The target is the putative transcriptional regulator ycf27 from Anaeromyxobacter, possibly just one domain of it.

Target sequence: MEEHRETAQPKVLLVEDDDDLRVAMAGCLAGAGFDVTLVATGADAVRAALRDHPQVMVIDVMLPDSGGLGVAEALHRYPELERVPVLFTTGLAAPAVKALLAPAPVLFKPFGRRQLLSAVRSAVDPSLASGRAGPSTSAHGSTGSP

Starting design, a 78-residue minibinder: DDENFLFTFFLRMIMRMVEKLEKKAPQDEELQEEMQQFRKELEKLEKSNGKLTKKEIYKLERTLIKKLIEFYEAVQSQ

Predicted complex (target, then binder):
């Protein structure tokens, strides 16, 4: 019997070594309807990607035990993963990093929930990147936080 | 081992980025020599990768990315 049955939620693999940030990002994405798998290392990222076949990977450029760039490059070794979009996150200097990683999208820390959601949605469905100009239904209080 | 495996792909990505930068500054001989020497160092690291510890790999990745950024900025400033 299959472990998952019919999930309509897009799968996101989140690679972030900072525990607090990883949990916050996962909560944001899950609250927006994404099926999020969390890993803290590059090695776990490759294994999780092969297992789950995510529709997008969100990868920190600066992972302490294996670089996020190495993970992104390694995906090309696996035909089933070579088309998985990658969204990079980073605290590094913006102009050089964005130019060097082009055409991959880059979110610079710090970023807000709206920036994260917009970037992930665009990576999952590229047709949304050009057509969604108006934020019409975004409420300030997306949740009643504890 | 997993860190060493991924470091190989990291090095390959950095080498490709340096190659792109070399094409953007073909007339600057000093910068070309620096980038070529850098690629030689990356090849050496790839060959000795199995001898690197996790701590050394982490430090190297940070150093190599910063050096790549420096090359990018030098190419842009010509």
């Amino acid at each position: 019997m299959e472990e998952h049955r019919e999930t309509a939620q897009p799968k996101v693999l989140l690679v972030e070594d900072d525990d607090d940030l990883r949990v916050a990002m996962a909560g944001c994405l899950a609250g927006a309807g994404f099926d999020v798998t969390l890993v803290a290392t590059g090695a776990d990222a490759v294994r999780a990607a092969l297992r789950d076949h995510p529709q997008v990977m969100v990868i920190d450029v600066m992972l302490p035990d294996s670089g996020g760039l190495g993970v992104a490059e390694a995906l090309h070794r696996y035909p089933e993963l070579e088309r998985v979009p990658v969204l990079f996150t980073t605290g590094l200097a913006a102009p050089a990093v964005k130019a060097l990683l082009a055409p991959a999208p880059v979110l610079f820390k710090p970023f807000g929930r709206r920036q994260l959601l917009s970037a992930v949605r665009s990576a999952v469905d590229p047709s949304l990147a050009s057509g969604r100009a108006g934020p019409s239904t975004s409420a300030h209080g997306s949740t009643g936080s504890p | 081992d997993d860190e060493n495996f991924l470091f190989t792909f990291f090095l390959r990505m950095i080498m490709r980025m340096v190659e792109k930068l070399e094409k953007k500054a073909p007339q600057d001989e000093e910068l070309q020599e620096e980038m070529q020497q850098f690629r030689k160092e990356l090849e050496k690291l790839e060959k000795s990768n199995g001898k690197l510890t996790k701590k050394e790999i982490y430090k190297l990745e940070r150093t190599l990315i910063k050096k790549l950024i420096e090359f990018y900025e030098a190419v842009q400033s010509q």

The site on the target comprises a helical patch from Gly42 to Arg47, a loop from Val61 to Gly67, the helix bearing Leu69, Glu73 and Arg77, and the stretch from Leu92 to Ala102. The binder faces it with its first and third helices.

All structures and binding outcomes here come from computer prediction, with nothing measured. Each variant carries swaps in the binder and is compared with the template, the best design so far.

## Variant 1

Binder Leu6 packs against target Gly42, Ser66 and Val71, Phe9 lies along Gly70, Glu73, Ala74 and Arg77, and Leu21 grazes Leu100. What does Leu6Glu + Phe9Tyr + Leu21Phe do?

Result: The predicted effect is strongly negative, with no reliable docking. Burying a carboxylate at position 6 is a plausible cause, though no swap is isolated.

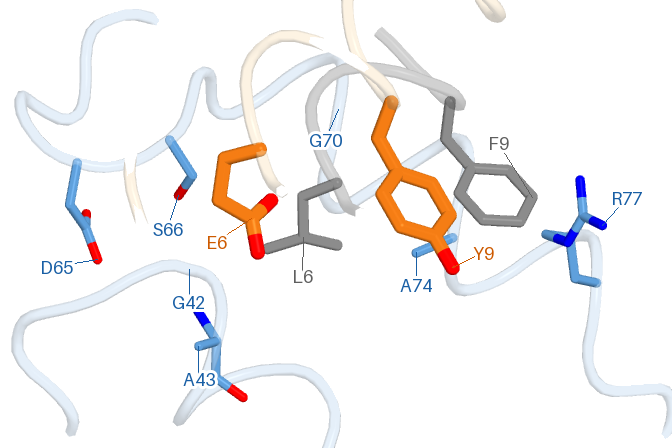
Leu6Glu and Phe9Tyr near target Gly42, Ser66 and Ala74, with old side chains gray, new ones orange and target residues blue. Here and below, any dashes link polar atoms that lie close in one sampled model; the description keeps to bonds found in a majority of the models.

## Variant 2

Binder Asp1 has no steady partner, Leu6 meets target Gly42, Ser66 and Val71, and Met17 touches Leu100. How does Asp1Ser + Leu6Ile + Met17Phe fare?

Result: It is predicted to bind more tightly and becomes the template. Ile6 trades Ser66 for Gly70, Phe17 covers Ala99 and Leu100, and binder Met13 and Ile14 also reach Leu100. Fuller burial of that leucine may explain the gain.

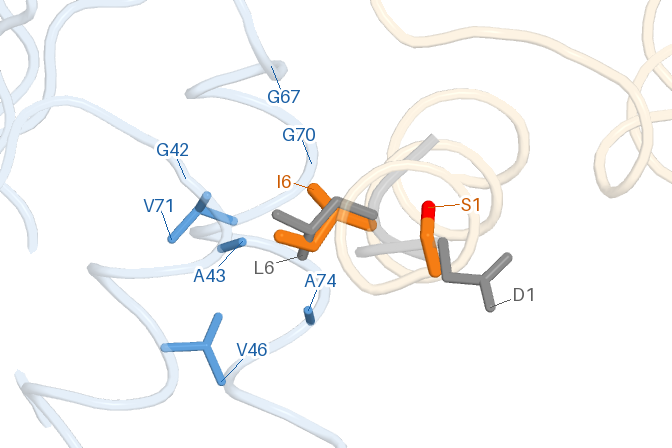
Leu6Ile and Asp1Ser, with target Gly42, Gly70 and Val71.

## Variant 3

Binder Phe5 now only brushes target Tyr78, while Ile69 rests on Ala94 and Ala96. What follows from Phe5Met + Ile69Arg?

Result: The variant underperforms badly in silico, and its placement is uncertain. A long, charged arginine probably suits the small nonpolar alanines poorly, although Met5 may contribute.

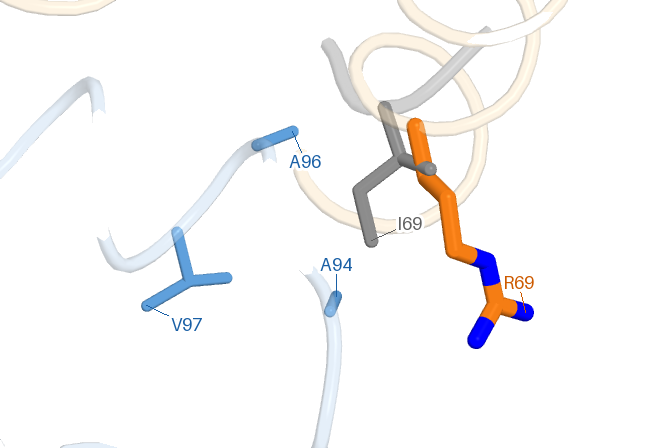
Ile69Arg beside target Ala94, Ala96 and Val97.

## Variant 4

Binder Glu61 hydrogen-bonds to the backbone of target Gly67. What is the effect of Glu61Leu alone?

Result: Binding is predicted to be weaker. Leu61 packs against Ser66 and Gly67, and binder Ile65 loses target Leu69. Leucine's side chain cannot accept a hydrogen bond, and the added packing apparently fails to compensate.

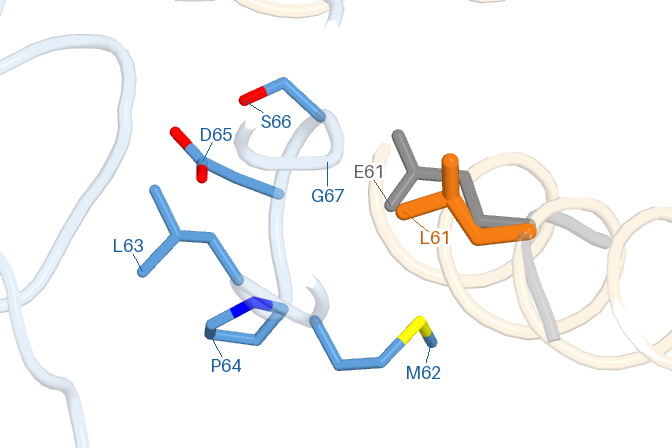
Glu61Leu by the target loop from Met62 to Gly67.

## Variant 5

Binder Asp2 touches target Ala43 and forms a salt bridge with Arg47, while Ile6 sits on Gly42, Gly70 and Val71. How does Asp2Trp + Ile6Leu compare?

Result: Predicted binding is about the same, so the template stays. Trp2 gives up the salt bridge but spreads over Ala43, Val46 and Arg47, and Leu6 resumes its original contacts. Packing may be able to stand in for the charge pair.

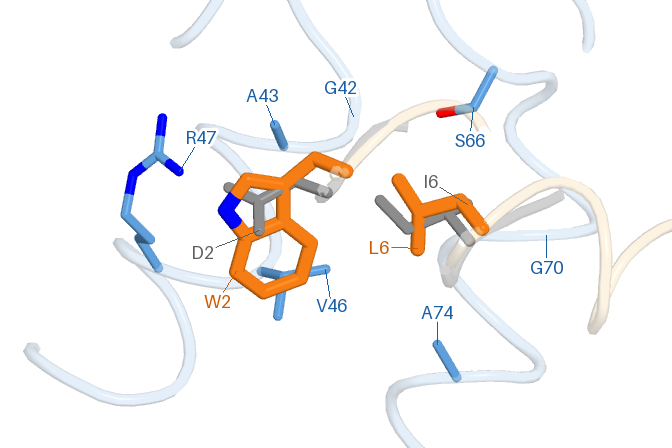
Ile6Leu and Asp2Trp, with target Gly42, Val46 and Arg47.

## Variant 6

Binder Met13 lies against target Leu69, Glu73 and Leu100. What does Met13Arg do?

Result: It outperforms the template in silico and replaces it. Arg13 still packs on Leu69 and Glu73, and adds a salt bridge to Glu73 and hydrogen bonds to the backbone of Leu100 and Ala102. Arginine likely fits because its stem preserves packing while its tip reaches polar partners.

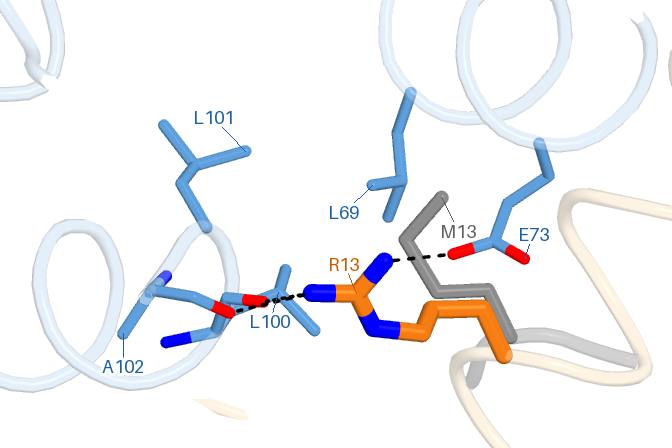
Met13Arg among target Leu69, Glu73, Leu100 and Ala102.

## Variant 7

Binder Phe10 touches target Leu69, Arg13 links Glu73 to the backbone of Leu100 and Ala102, and Ile57 meets Ser66. What comes of Phe10Ile + Arg13Ile + Ile57Tyr?

Result: Much weaker binding is predicted, without a dependable pose. Isoleucine cannot make arginine's polar bonds, but methionine lacked them and still docked, so its shorter, branched shape or the other swaps probably matter too.

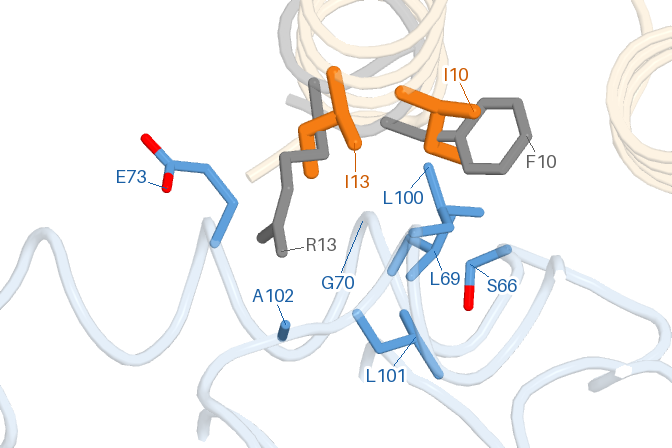
Arg13Ile and Phe10Ile near target Leu69, Glu73 and Leu100.

## Variant 8

Binder Phe9 covers target Glu73, Ala74 and Arg77, whereas Lys20 makes no lasting contact. How does Phe9Leu + Lys20Glu fare?

Result: The predicted effect is positive, and both swaps carry forward. Leu9 keeps the same partners and Glu20 has none. Binder Phe5 gains target Arg77, Tyr58 gains Met62, and Arg13 packs on Leu100 but releases Ala102. The smaller leucine may let the helix settle, though the charge reversal could also count.

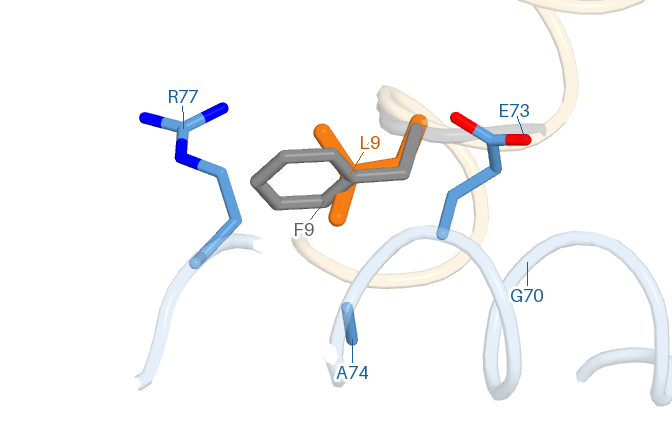
Phe9Leu against target Glu73, Ala74 and Arg77.

## Variant 9

Binder Leu9 contacts target Glu73, Ala74 and Arg77, and Arg13 bonds with Glu73 and the Leu100 backbone. What does Leu9Ile + Arg13Lys change?

Result: This variant is predicted to bind far more weakly. Ile9 retains its partners, and Lys13 keeps the salt bridge but loses the backbone bond. Binder Phe7, Ile57 and Glu61 let go of target Ser66. Charge alone may be insufficient at position 13, but Ile9 could equally be responsible.

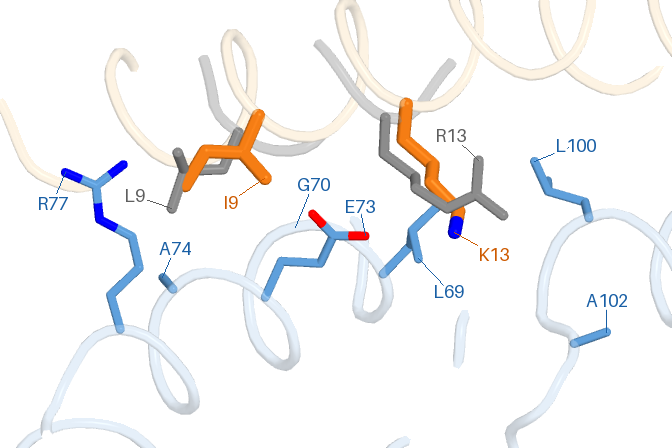
Arg13Lys and Leu9Ile, with target Glu73, Arg77 and Leu100.

## Variant 10

Binder Tyr58 rests on target Met62, Leu63 and Pro64, and Leu9 on Glu73, Ala74 and Arg77. What about Leu9Gln + Tyr58Gly?

Result: The predicted effect is roughly neutral, and neither swap is kept. Gln9 holds Glu73 and Ala74, Gly58 only skims the loop, and hydrogen bonding to target Ser66 shifts from binder Phe7 and Glu61 to the Glu3 backbone. The tyrosine ring seems dispensable in this combination.

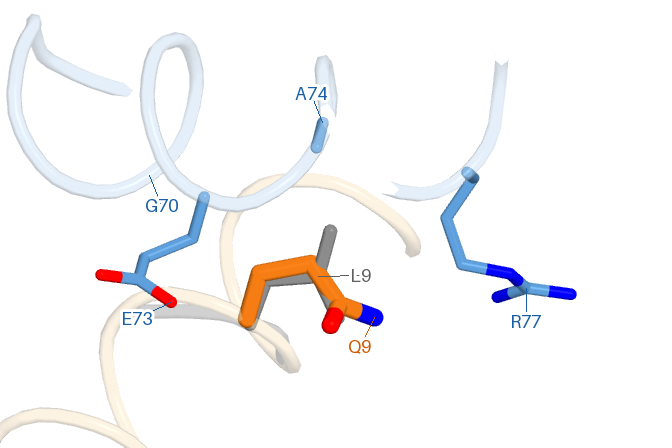
Leu9Gln facing target Glu73, Ala74 and Arg77.

## Variant 11

Binder Glu61 hydrogen-bonds to target Ser66 and the Gly67 backbone, while Leu9 lies on Glu73, Ala74 and Arg77. How does Leu9Ile + Glu61Asp compare?

Result: In silico it underperforms by a wide margin. Ile9 keeps its contacts, while the shorter Asp61 holds Gly67 but loses Ser66, as do binder Phe7 and Ile57. Both Ile9 variants fare poorly, so branching near the helix backbone may be unfavorable here, though neither isolates it.

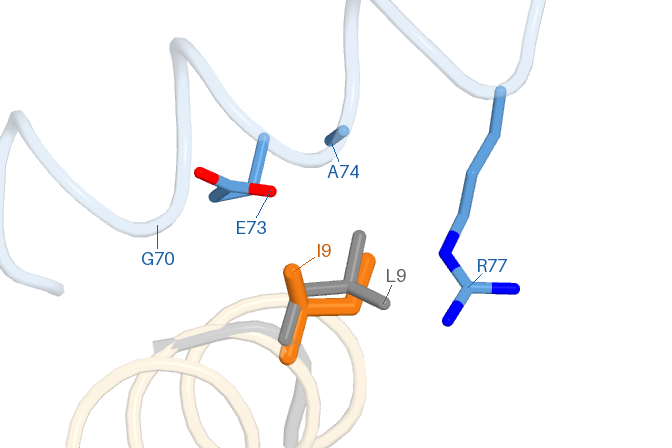
Leu9Ile alongside target Gly70, Glu73, Ala74 and Arg77.

## Variant 12

Binder Tyr58 spans target Met62 to Pro64, and Ile65 touches Leu92. What does Tyr58Glu + Ile65Val bring?

Result: The predicted effect is negative. Glu58 retains only Pro64, Val65 hardly reaches Leu92 and Val97, and several contacts with target Ser66 vanish. Since glycine was tolerated at 58, the new charge or the shorter Val65 is a likelier cause than the missing ring.

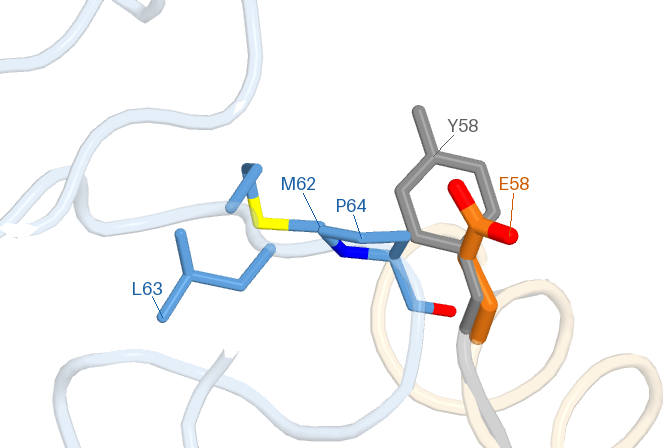
Tyr58Glu beside target Met62, Leu63 and Pro64.

## Variant 13

Binder Asp2 touches target Ala43 and pairs with Arg47, and Glu3 sits against the like-charged Asp65. What follows from Asp2Met + Glu3Asn?

Result: Tighter binding is predicted, making this the template. Met2 packs across Ala43, Val46 and Arg47. Asn3 stays against Asp65 and hydrogen-bonds to Ser66, which binder Phe7, Ile57 and Glu61 release. Relief of repulsion, new bonds and broader packing could all contribute.

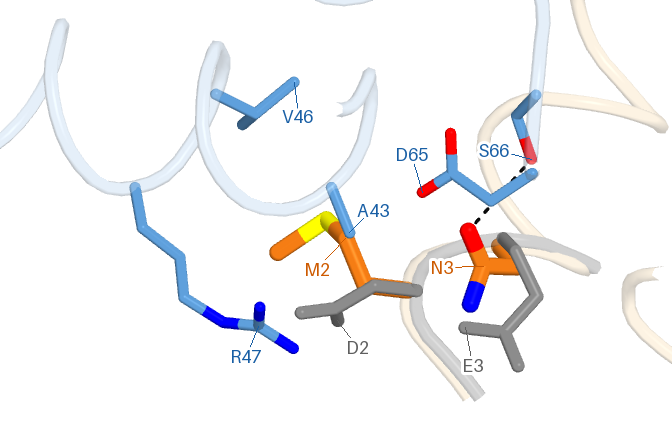
Glu3Asn and Asp2Met, with target Val46, Arg47, Asp65 and Ser66.

## Variant 14

Binder Gln37, on the second helix, has no steady target contact, and Glu61 bonds to the target's Gly67 backbone. How does Gln37Asp + Glu61Leu fare?

Result: It is predicted to bind much more weakly. Asp37 stays clear of the target. Leu61 packs on Met62, Ser66 and Gly67 without the hydrogen bond, while binder Asn3 loses its Ser66 bonds and Met2 loses Arg47. The disturbance apparently spreads to the first helix.

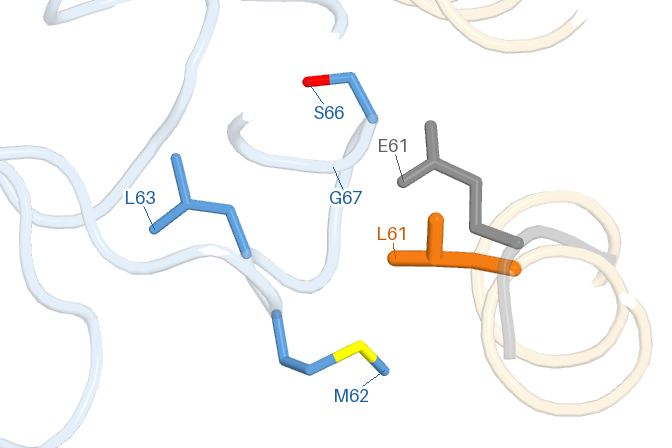
Glu61Leu near target Met62, Ser66 and Gly67.

## Variant 15

Binder Thr63 lacks a regular target partner, and Glu61 holds the backbone of target Gly67. What does Glu61Leu + Thr63Ser do?

Result: The predicted effect is strongly negative. Ser63 gains no partner, and Leu61 meets Pro64, Ser66 and Gly67. Binder Ile6, Phe7 and Leu9 add packing, which seemingly cannot offset the lost hydrogen bonds from positions 3 and 61.

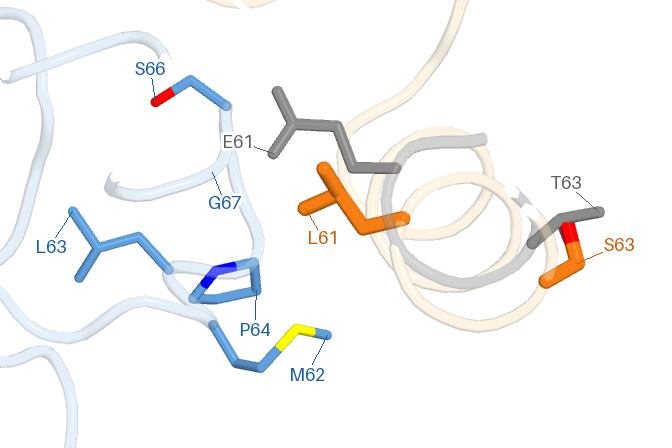
Glu61Leu and Thr63Ser by target Pro64, Ser66 and Gly67.

## Variant 16

Binder Phe5 touches target Arg77, Phe17 covers Ala99 and Leu100, and Ile65 grazes Val61, Met62, Leu92 and Val97. What comes of Phe5Val + Phe17Ile + Ile65Glu?

Result: The variant heavily underperforms in silico, with no trustworthy complex. It removes aromatic rings and puts a charge among nonpolar residues, and either change could be costly.

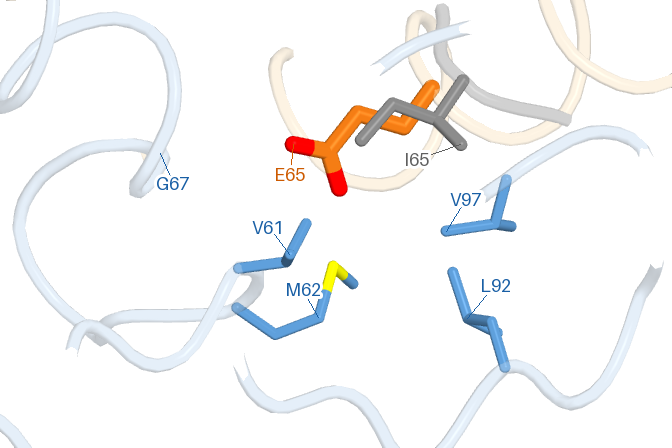
Ile65Glu amid target Val61, Met62, Leu92 and Val97.

## Variant 17

Binder Ile6 nestles against target Val46, Ser66, Gly70 and Val71, and Arg13 bonds to Glu73 and the Leu100 backbone. How does Ile6Lys + Arg13Met compare?

Result: Far weaker binding is predicted, and the pose is unresolved. Met13 gives up arginine's bonds, yet earlier designs docked with it, so suspicion falls on a buried charge at position 6, as in variant 1.

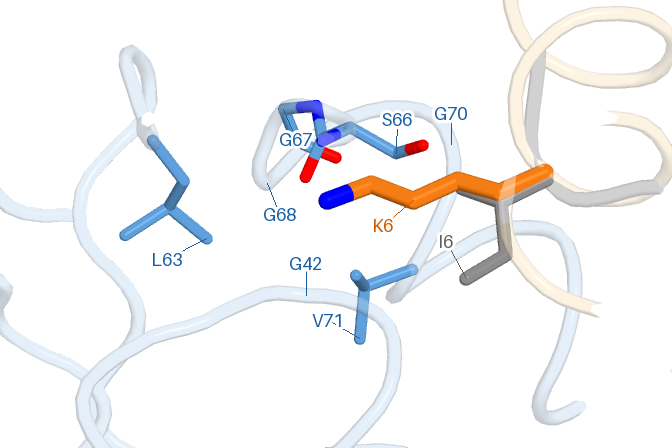
Ile6Lys, overlaid on the template's pose, near target Gly42, Ser66, Gly70 and Val71.

## Variant 18

Binder Gln32 makes no stable target contact, while Glu61 bonds to target Gly67. What is the effect of Gln32Ser + Glu61Leu?

Result: It underperforms in silico. Ser32 remains off the interface, Leu61 lies on Met62, Ser66 and Gly67, and binder Leu9 gains Arg77. The hydrogen bonds from positions 3 and 61 disappear again, probably explaining the decline.

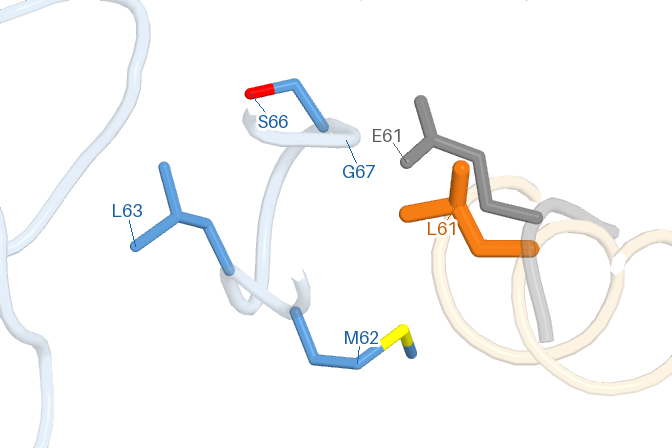
Glu61Leu with target Met62, Leu63, Ser66 and Gly67.

## Variant 19

Binder Lys54 packs against target Asp65, and Glu61 engages the Gly67 backbone. What does Lys54Thr + Glu61Leu bring?

Result: Binding is predicted to be much weaker. Thr54 still touches Asp65 but offers no positive charge, and Leu61 rests on Ser66 and Gly67. Binder Asn3 loses its Ser66 bonds and Met2 loses Arg47. Leu61 is the likely common cause across these variants, though contacts do not clearly explain why its cost varies.

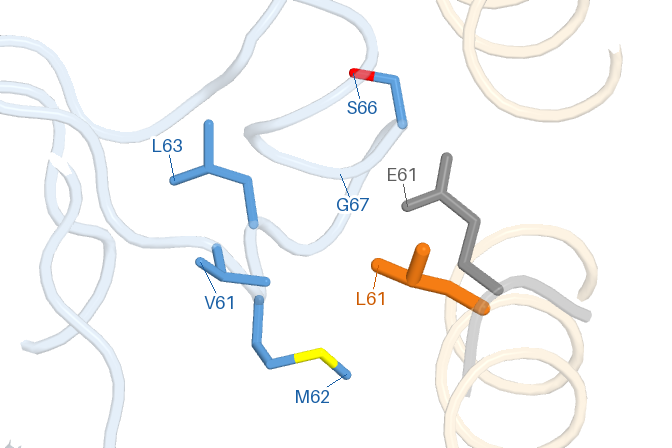
Glu61Leu next to target Met62, Ser66 and Gly67.

## What the target wants

The best design is variant 13, which carries Asp1Ser + Asp2Met + Glu3Asn + Leu6Ile + Phe9Leu + Met13Arg + Met17Phe + Lys20Glu. It is predicted to bind far more tightly than the starting design, through a confidently modelled interface.

Final sequence: SMNNFIFTLFLRRIMRFVEELEKKAPQDEELQEEMQQFRKELEKLEKSNGKLTKKEIYKLERTLIKKLIEFYEAVQSQ

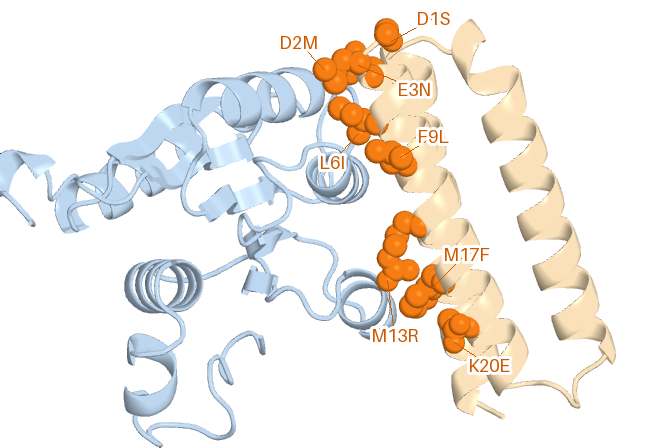
The final complex, with the target pale blue, the binder pale orange and side chains that differ from the start as orange spheres.

The predictions favor nonpolar packing secured by well-placed polar bonds. The clearest evidence, from single swaps, supports binder Arg13, which bridges target Glu73 and the Leu100 backbone, and binder Glu61, which bonds to the Gly67 backbone.

Combined swaps suggest the rest. On the binder's first helix, the predictions favor methionine at 2 over target Ala43, Val46 and Arg47, a neutral hydrogen-bonding residue at 3 beside Asp65 and Ser66, isoleucine or leucine at 6 against Val71, leucine at 9 over Ala74, and phenylalanine at 17 on Ala99 and Leu100. On the third helix, they favor keeping isoleucine at 65 and 69, facing the target's nonpolar patch from Leu92 to Val97.

The swap most consistently disfavored is Glu61Leu, despite its extra packing. Charges at binder positions 6, 65 and 69, isoleucine at 9 and replacements for Arg13 also look best avoided, although each appears only alongside other swaps.